# Designing an antibody Fv against Psb28

The binder covers a patch of Psb28, a cyanobacterial photosystem II protein, where a partly acidic strand and nearby loops meet a greasy helix face and the C-terminal tail. All structures and binding outcomes here are computed by a model; none is measured.

Target: MTARIQLAIGIDEEASDVKITRSKDGDTSVAVFFFESPNCMTGPNAATNEILGMYMIDEEGEIITRNVNAKFINGKSAGIEAIHKINGQYEWERFLRFMNRYAEANGMSLNKA

Starting Fv: VH: QVQLVQSGAEVKKPGSSVKVSCKASGGSISELAISWVRQAPGQGLEWMGWIFPILEIANYAQKFQGRVIITADESSNTAYMELNSLKSEDTAVYYCAKGPDNYFGHFSGGFPGAFAIWGQGTMVTVSS VL: DIVLTQTPLSLPVSLGDQASISCRSSQSVGESDRLTYIHWYLQKPGQSPKLLIYKISNRASGVPDRFSGSGSGTDFTLKISRVEAEDLGVYFCSQSIGLKWATFGAGTKLELK

Numbering is sequential along each chain. Binder residues carry VH or VL, and unprefixed residues are the target's. Each trial edits the parent, the best design so far.

At the start, CDR-H2 lays VH F52, I54, L55 and I57 across a patch that includes I20, W92, M99 and A103. VH W50 and VL L99 touch M108, while VL Y37 and K55 engage E36.

## Trial 1

VH I51M + VH H106D + VH F111Y + VL L99S is predicted to weaken binding sharply. In the parent, VH I51 touches N111, VH H106 grazes I73, VH F111 grazes D17 and V18, and VL L99 rests against A15 and M108. Serine may give up that last hydrophobic contact, but the variant has no reliable pose to check.

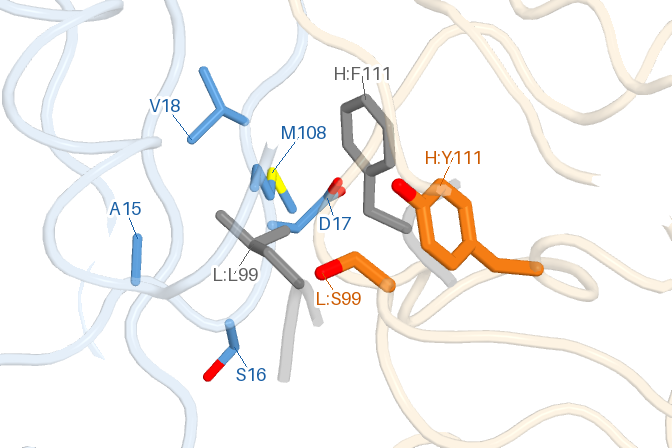
VL L99S and VH F111Y near A15, V18 and M108, with old side chains gray, new ones orange and target residues blue. Throughout, dashed lines are the polar contacts of just the one model drawn; some don't hold up in repeat predictions, and the text doesn't count them.

## Trial 2

With VL D33S alone, computed binding goes down steeply. The CDR-L1 aspartate only brushes E14 and N39, yet the model cannot dock the serine variant convincingly. These faint contacts do not explain the loss.

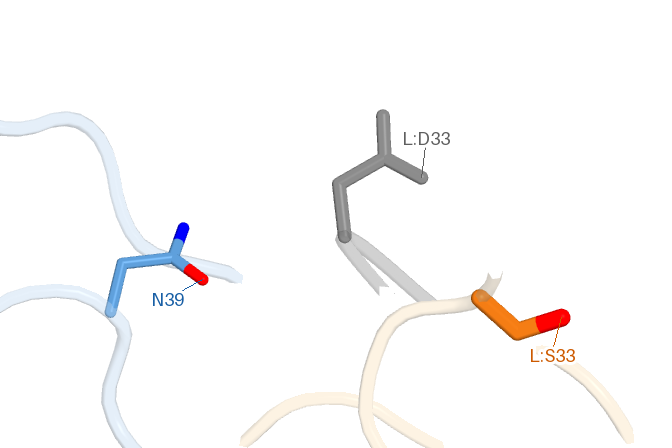
VL D33S near N39, overlaid on the parent's pose.

## Trial 3

VH L55R + VH I57S + VL Y37R + VL K100R is predicted to bind far more weakly, with no dependable pose. VH L55 covers I20 and M99, and VH I57 covers M99, A103 and M108, so charged and polar replacements plausibly suit them poorly. The VL edits also change contacts with E36 and N106, leaving the cause unresolved.

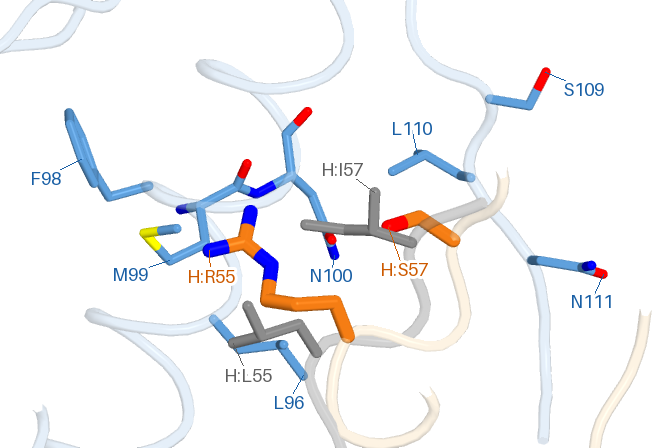
VH L55R and VH I57S near L96, M99 and N100, overlaid on the parent's pose.

## Trial 4

VH I51T + VH N102Y + VL Y37A + VL G98S is expected to reduce affinity greatly, and its placement is uncertain. Alanine cannot make VL Y37's hydrogen bond to E36, and threonine shrinks the side chain touching N111. VH N102 has no lasting contact and VL G98 only skims E14, though either could influence loop shape.

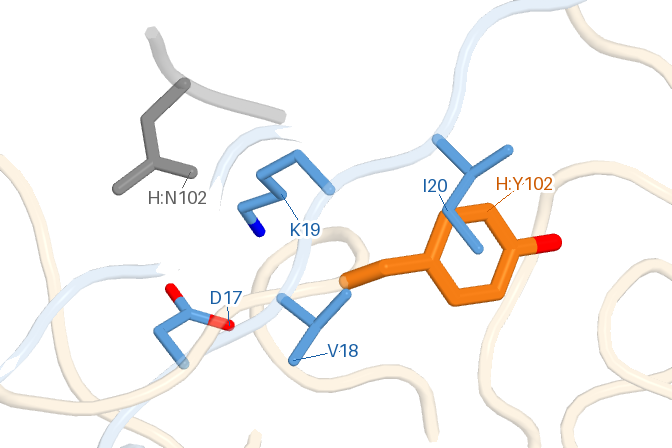
VH N102Y near D17, V18, K19 and I20, overlaid on the parent's pose.

## Trial 5

For VH F52V + VH N59W + VH G105D + VL Y37F, computed binding falls a long way and no trustworthy pose emerges. The edits shrink the side chain on I20, add bulk beside M108, put a charge near I73 and remove the hydroxyl that presumably bonds to E36. Any could contribute.

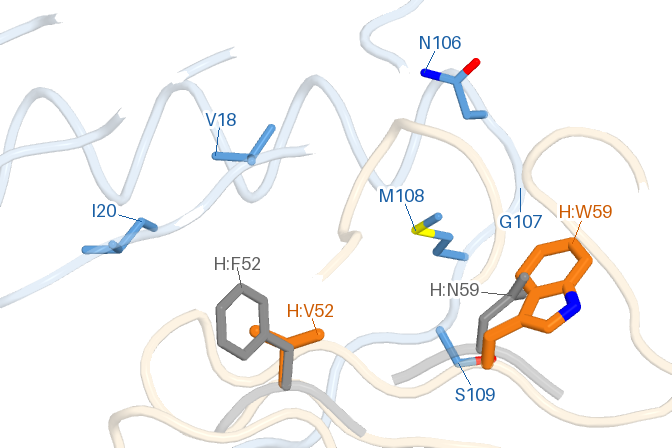
VH N59W and VH F52V near I20 and M108.

## Trial 6

VH E56S + VH F107L + VL Y37R + VL W101S is predicted to strengthen binding, and becomes the parent. VL R37 replaces tyrosine's hydrogen bond to E36 with a salt bridge, a natural match for a carboxylate. VH L107 reaches F34, where the phenylalanine had no stable contact, and VH E31 now meets T21.

VH S56 gives up the glutamate's contact with L96 and backbone bond to N111, while VL position 101 stays without a steady partner. No edit is isolated, and VL Y37R also appeared in trial 3, so the salt bridge is only a candidate explanation.

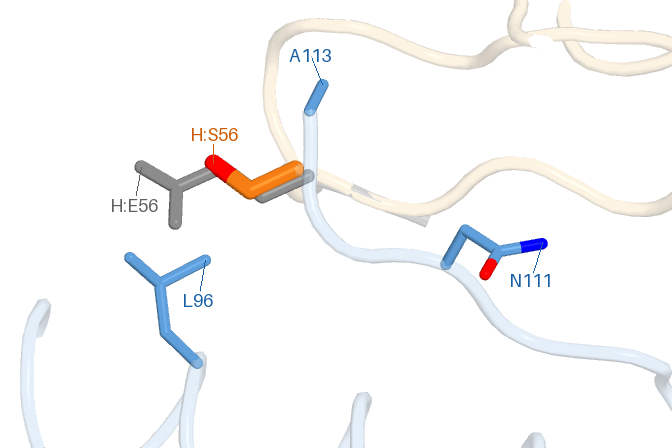
VH E56S near L96, N111 and A113.

## Trial 7

VH L55R + VH I57F + VH S108E + VL R34N is predicted to bind much more weakly. Arginine again replaces the leucine over I20 and M99, and a rigid ring enters beside M99 and A103. VL R34, which touches S37 and hydrogen-bonds to N39, is shortened; VH S108 has no regular partner. Without a credible pose, the effects cannot be separated.

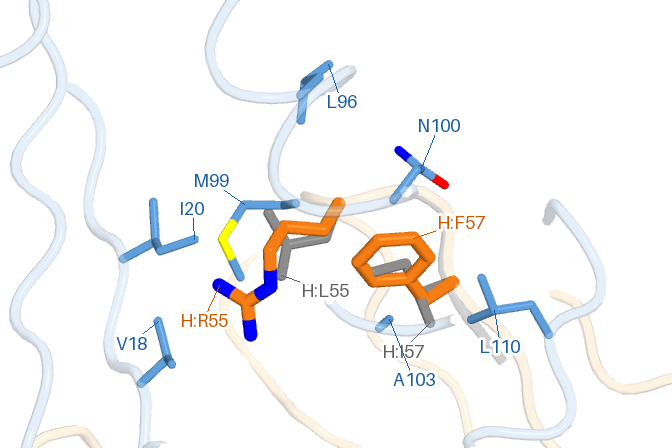
VH L55R and VH I57F near I20, M99 and A103, overlaid on the parent's pose.

## Trial 8

VH F52V by itself is expected to reduce affinity substantially. Phenylalanine lies against I20, whereas valine keeps no steady contact, probably because it is too short. VH E31 also loses T21 and its hydrogen bond to the R22 backbone, and VL R34 loses its bond to N39. New contacts from VH F104 to V32 and VL L35 to E36 do not compensate.

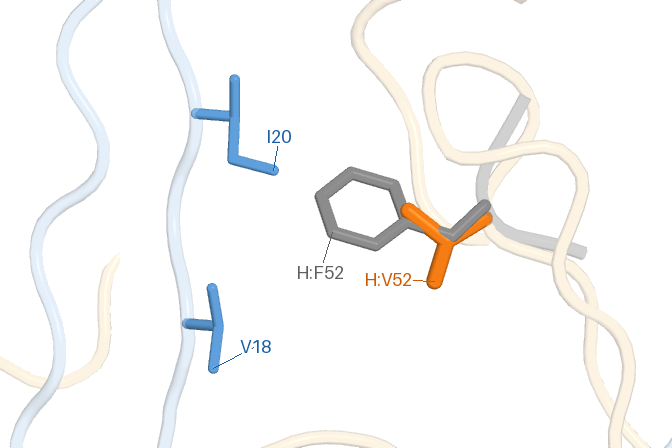
VH F52V beside V18 and I20.

## Trial 9

With VH E31I + VH I51V + VH F52H + VH G105L, computed binding drops heavily and the docking is unreliable. Isoleucine lacks the carboxylate that can bond to the R22 backbone, and histidine offers I20 a more polar ring. VH I51 now has no steady contact and VH G105 merely grazes I73, so their edits are harder to interpret.

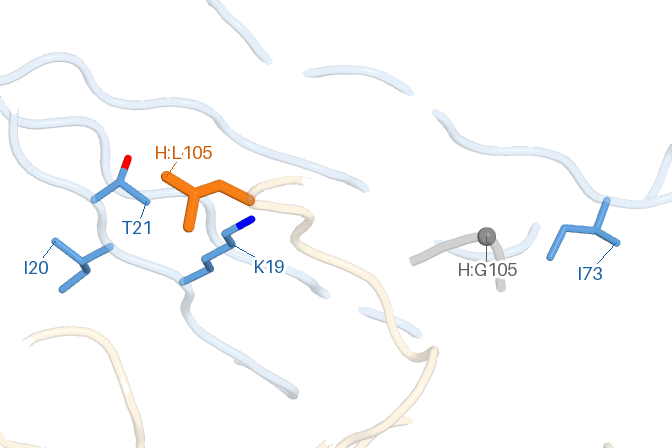
VH G105L near K19, T21 and I73, overlaid on the parent's pose.

## Trial 10

VH I57L is expected to enhance affinity, and is carried forward. Isoleucine touches M99 and A103; leucine keeps A103 and trades M99 for N100 and L110. Moving the branch one carbon outward seems to fit better between helix and tail. Two hydrogen bonds also appear, from framework VH Q65 to S109 and from VH S108 to D17.

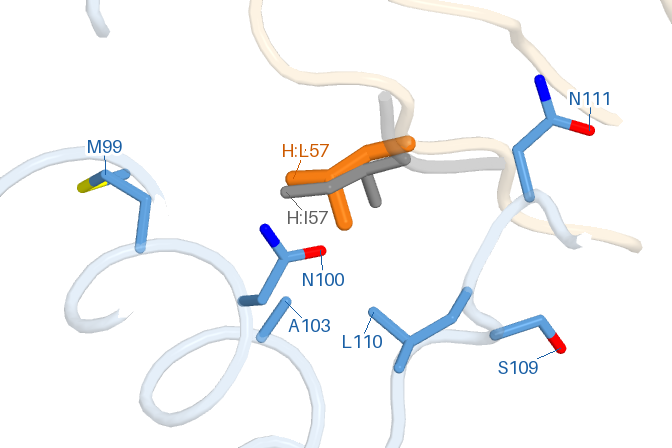
VH I57L among M99, N100, A103 and L110.

## Trial 11

VH L57H is predicted to weaken binding severely, leaving no well-defined pose. A flat, polar ring probably cannot reproduce leucine's fit against N100, A103 and L110. The serine and phenylalanine variants agree with an aliphatic preference here, although both carried other edits.

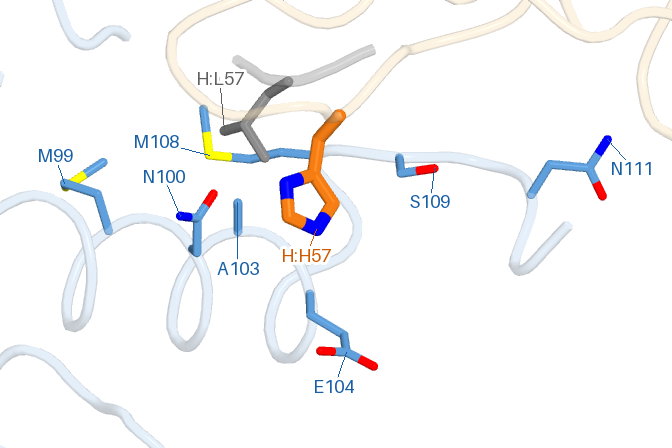
VH L57H near N100, A103 and M108.

## Trial 12

VH I54Y + VH L107P + VL L99V + VL K100R sends computed binding far down, and the model finds no convincing arrangement. Tyrosine may crowd I20 and W92, while proline constrains CDR-H3 at a position now only brushing D17 and K19. Valine shortens the reach toward S16, D17 and M108. Arginine keeps the charge that VL K100 pairs with E14, but changes its geometry.

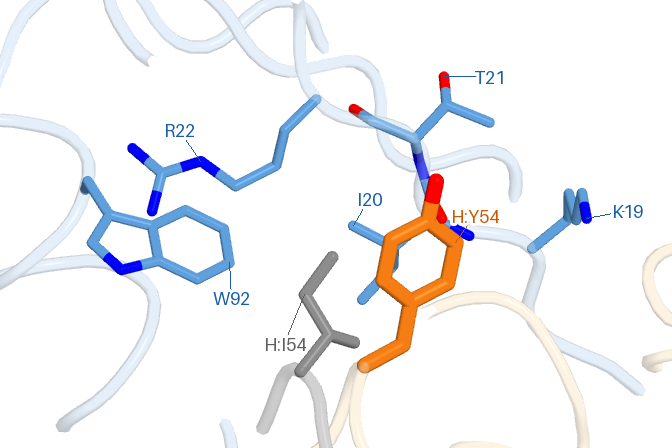
VH I54Y near I20, R22 and W92, overlaid on the parent's pose.

## Trial 13

VH G105W + VH G109Y + VL R34K + VL R37K is predicted to bind far more weakly, without a secure pose. VH G105 only skims K71, but VH G109 hydrogen-bonds through its backbone to D17 and V18, an approach a large ring could obstruct. The lysines preserve charge yet may not reproduce the arginines' bonds to N39 and E36.

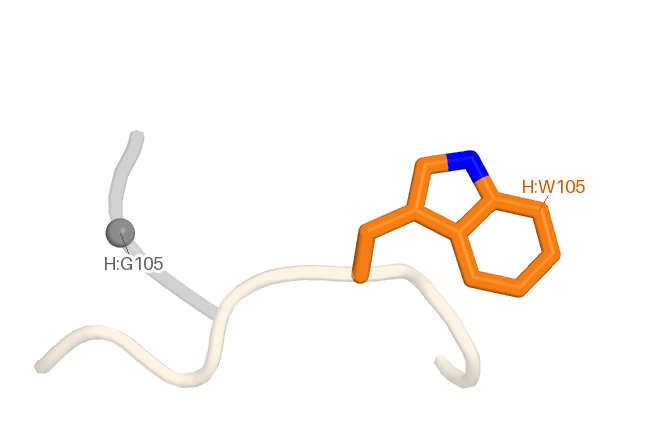
VH G105W overlaid on the parent's pose, with no target residue close enough to draw.

## Trial 14

VH S56R + VH H106K + VH S108D + VH G109N is expected to reduce affinity markedly. VH R56 restores a backbone bond to N111, but all three CDR-H3 positions lose their hydrogen bonds to D17, and the V18 backbone bond and VH H106's contact with F34 go too. Aspartate near D17 may be repelled. VH L55, L57 and Q65 also release L96, L110 and S109, respectively.

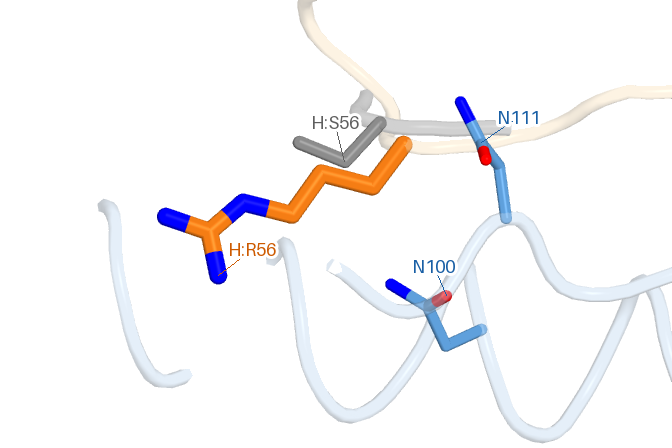
VH S56R near N100 and N111.

## The resulting design

The best design comes from trial 10 and carries VH E56S + VH I57L + VH F107L + VL Y37R + VL W101S. It is predicted to bind far more tightly than the start, with moderate confidence in the interface.

Final Fv: VH: QVQLVQSGAEVKKPGSSVKVSCKASGGSISELAISWVRQAPGQGLEWMGWIFPILSLANYAQKFQGRVIITADESSNTAYMELNSLKSEDTAVYYCAKGPDNYFGHLSGGFPGAFAIWGQGTMVTVSS VL: DIVLTQTPLSLPVSLGDQASISCRSSQSVGESDRLTRIHWYLQKPGQSPKLLIYKISNRASGVPDRFSGSGSGTDFTLKISRVEAEDLGVYFCSQSIGLKSATFGAGTKLELK

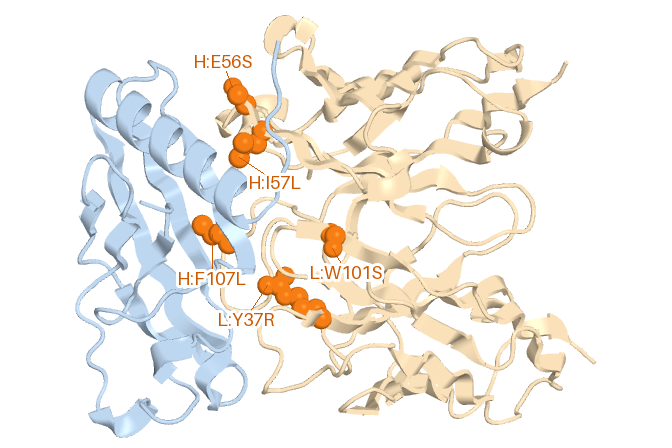
The final complex, target pale blue and binder pale orange, with side chains that differ from the start as orange spheres.

## What Psb28 wants from a binder

The predictions favor a hydrophobic CDR-H2. Single edits support phenylalanine at VH 52 against I20 and leucine at VH 57 against A103 and L110. They also favor keeping VL D33, for unclear reasons.

Other preferences rest on modelled contacts and combined edits. Aliphatic VH I54 and L55 cover I20, W92, L96 and M99, while VH W50 and VL L99 cover M108. VH H106, S108 and a compact G109 supply hydrogen bonds around D17 and V18. Positive side chains meet the acidic loops, with VL R37 and K55 at E36 and VL K100 at E14. VL R34 and VH E31 add hydrogen bonds to N39 and the R22 backbone.

The predictions disfavor valine at VH 52 and histidine at VH 57. More tentatively, they argue against charge at VH 55, bulk at VH 109 and acidic side chains near D17.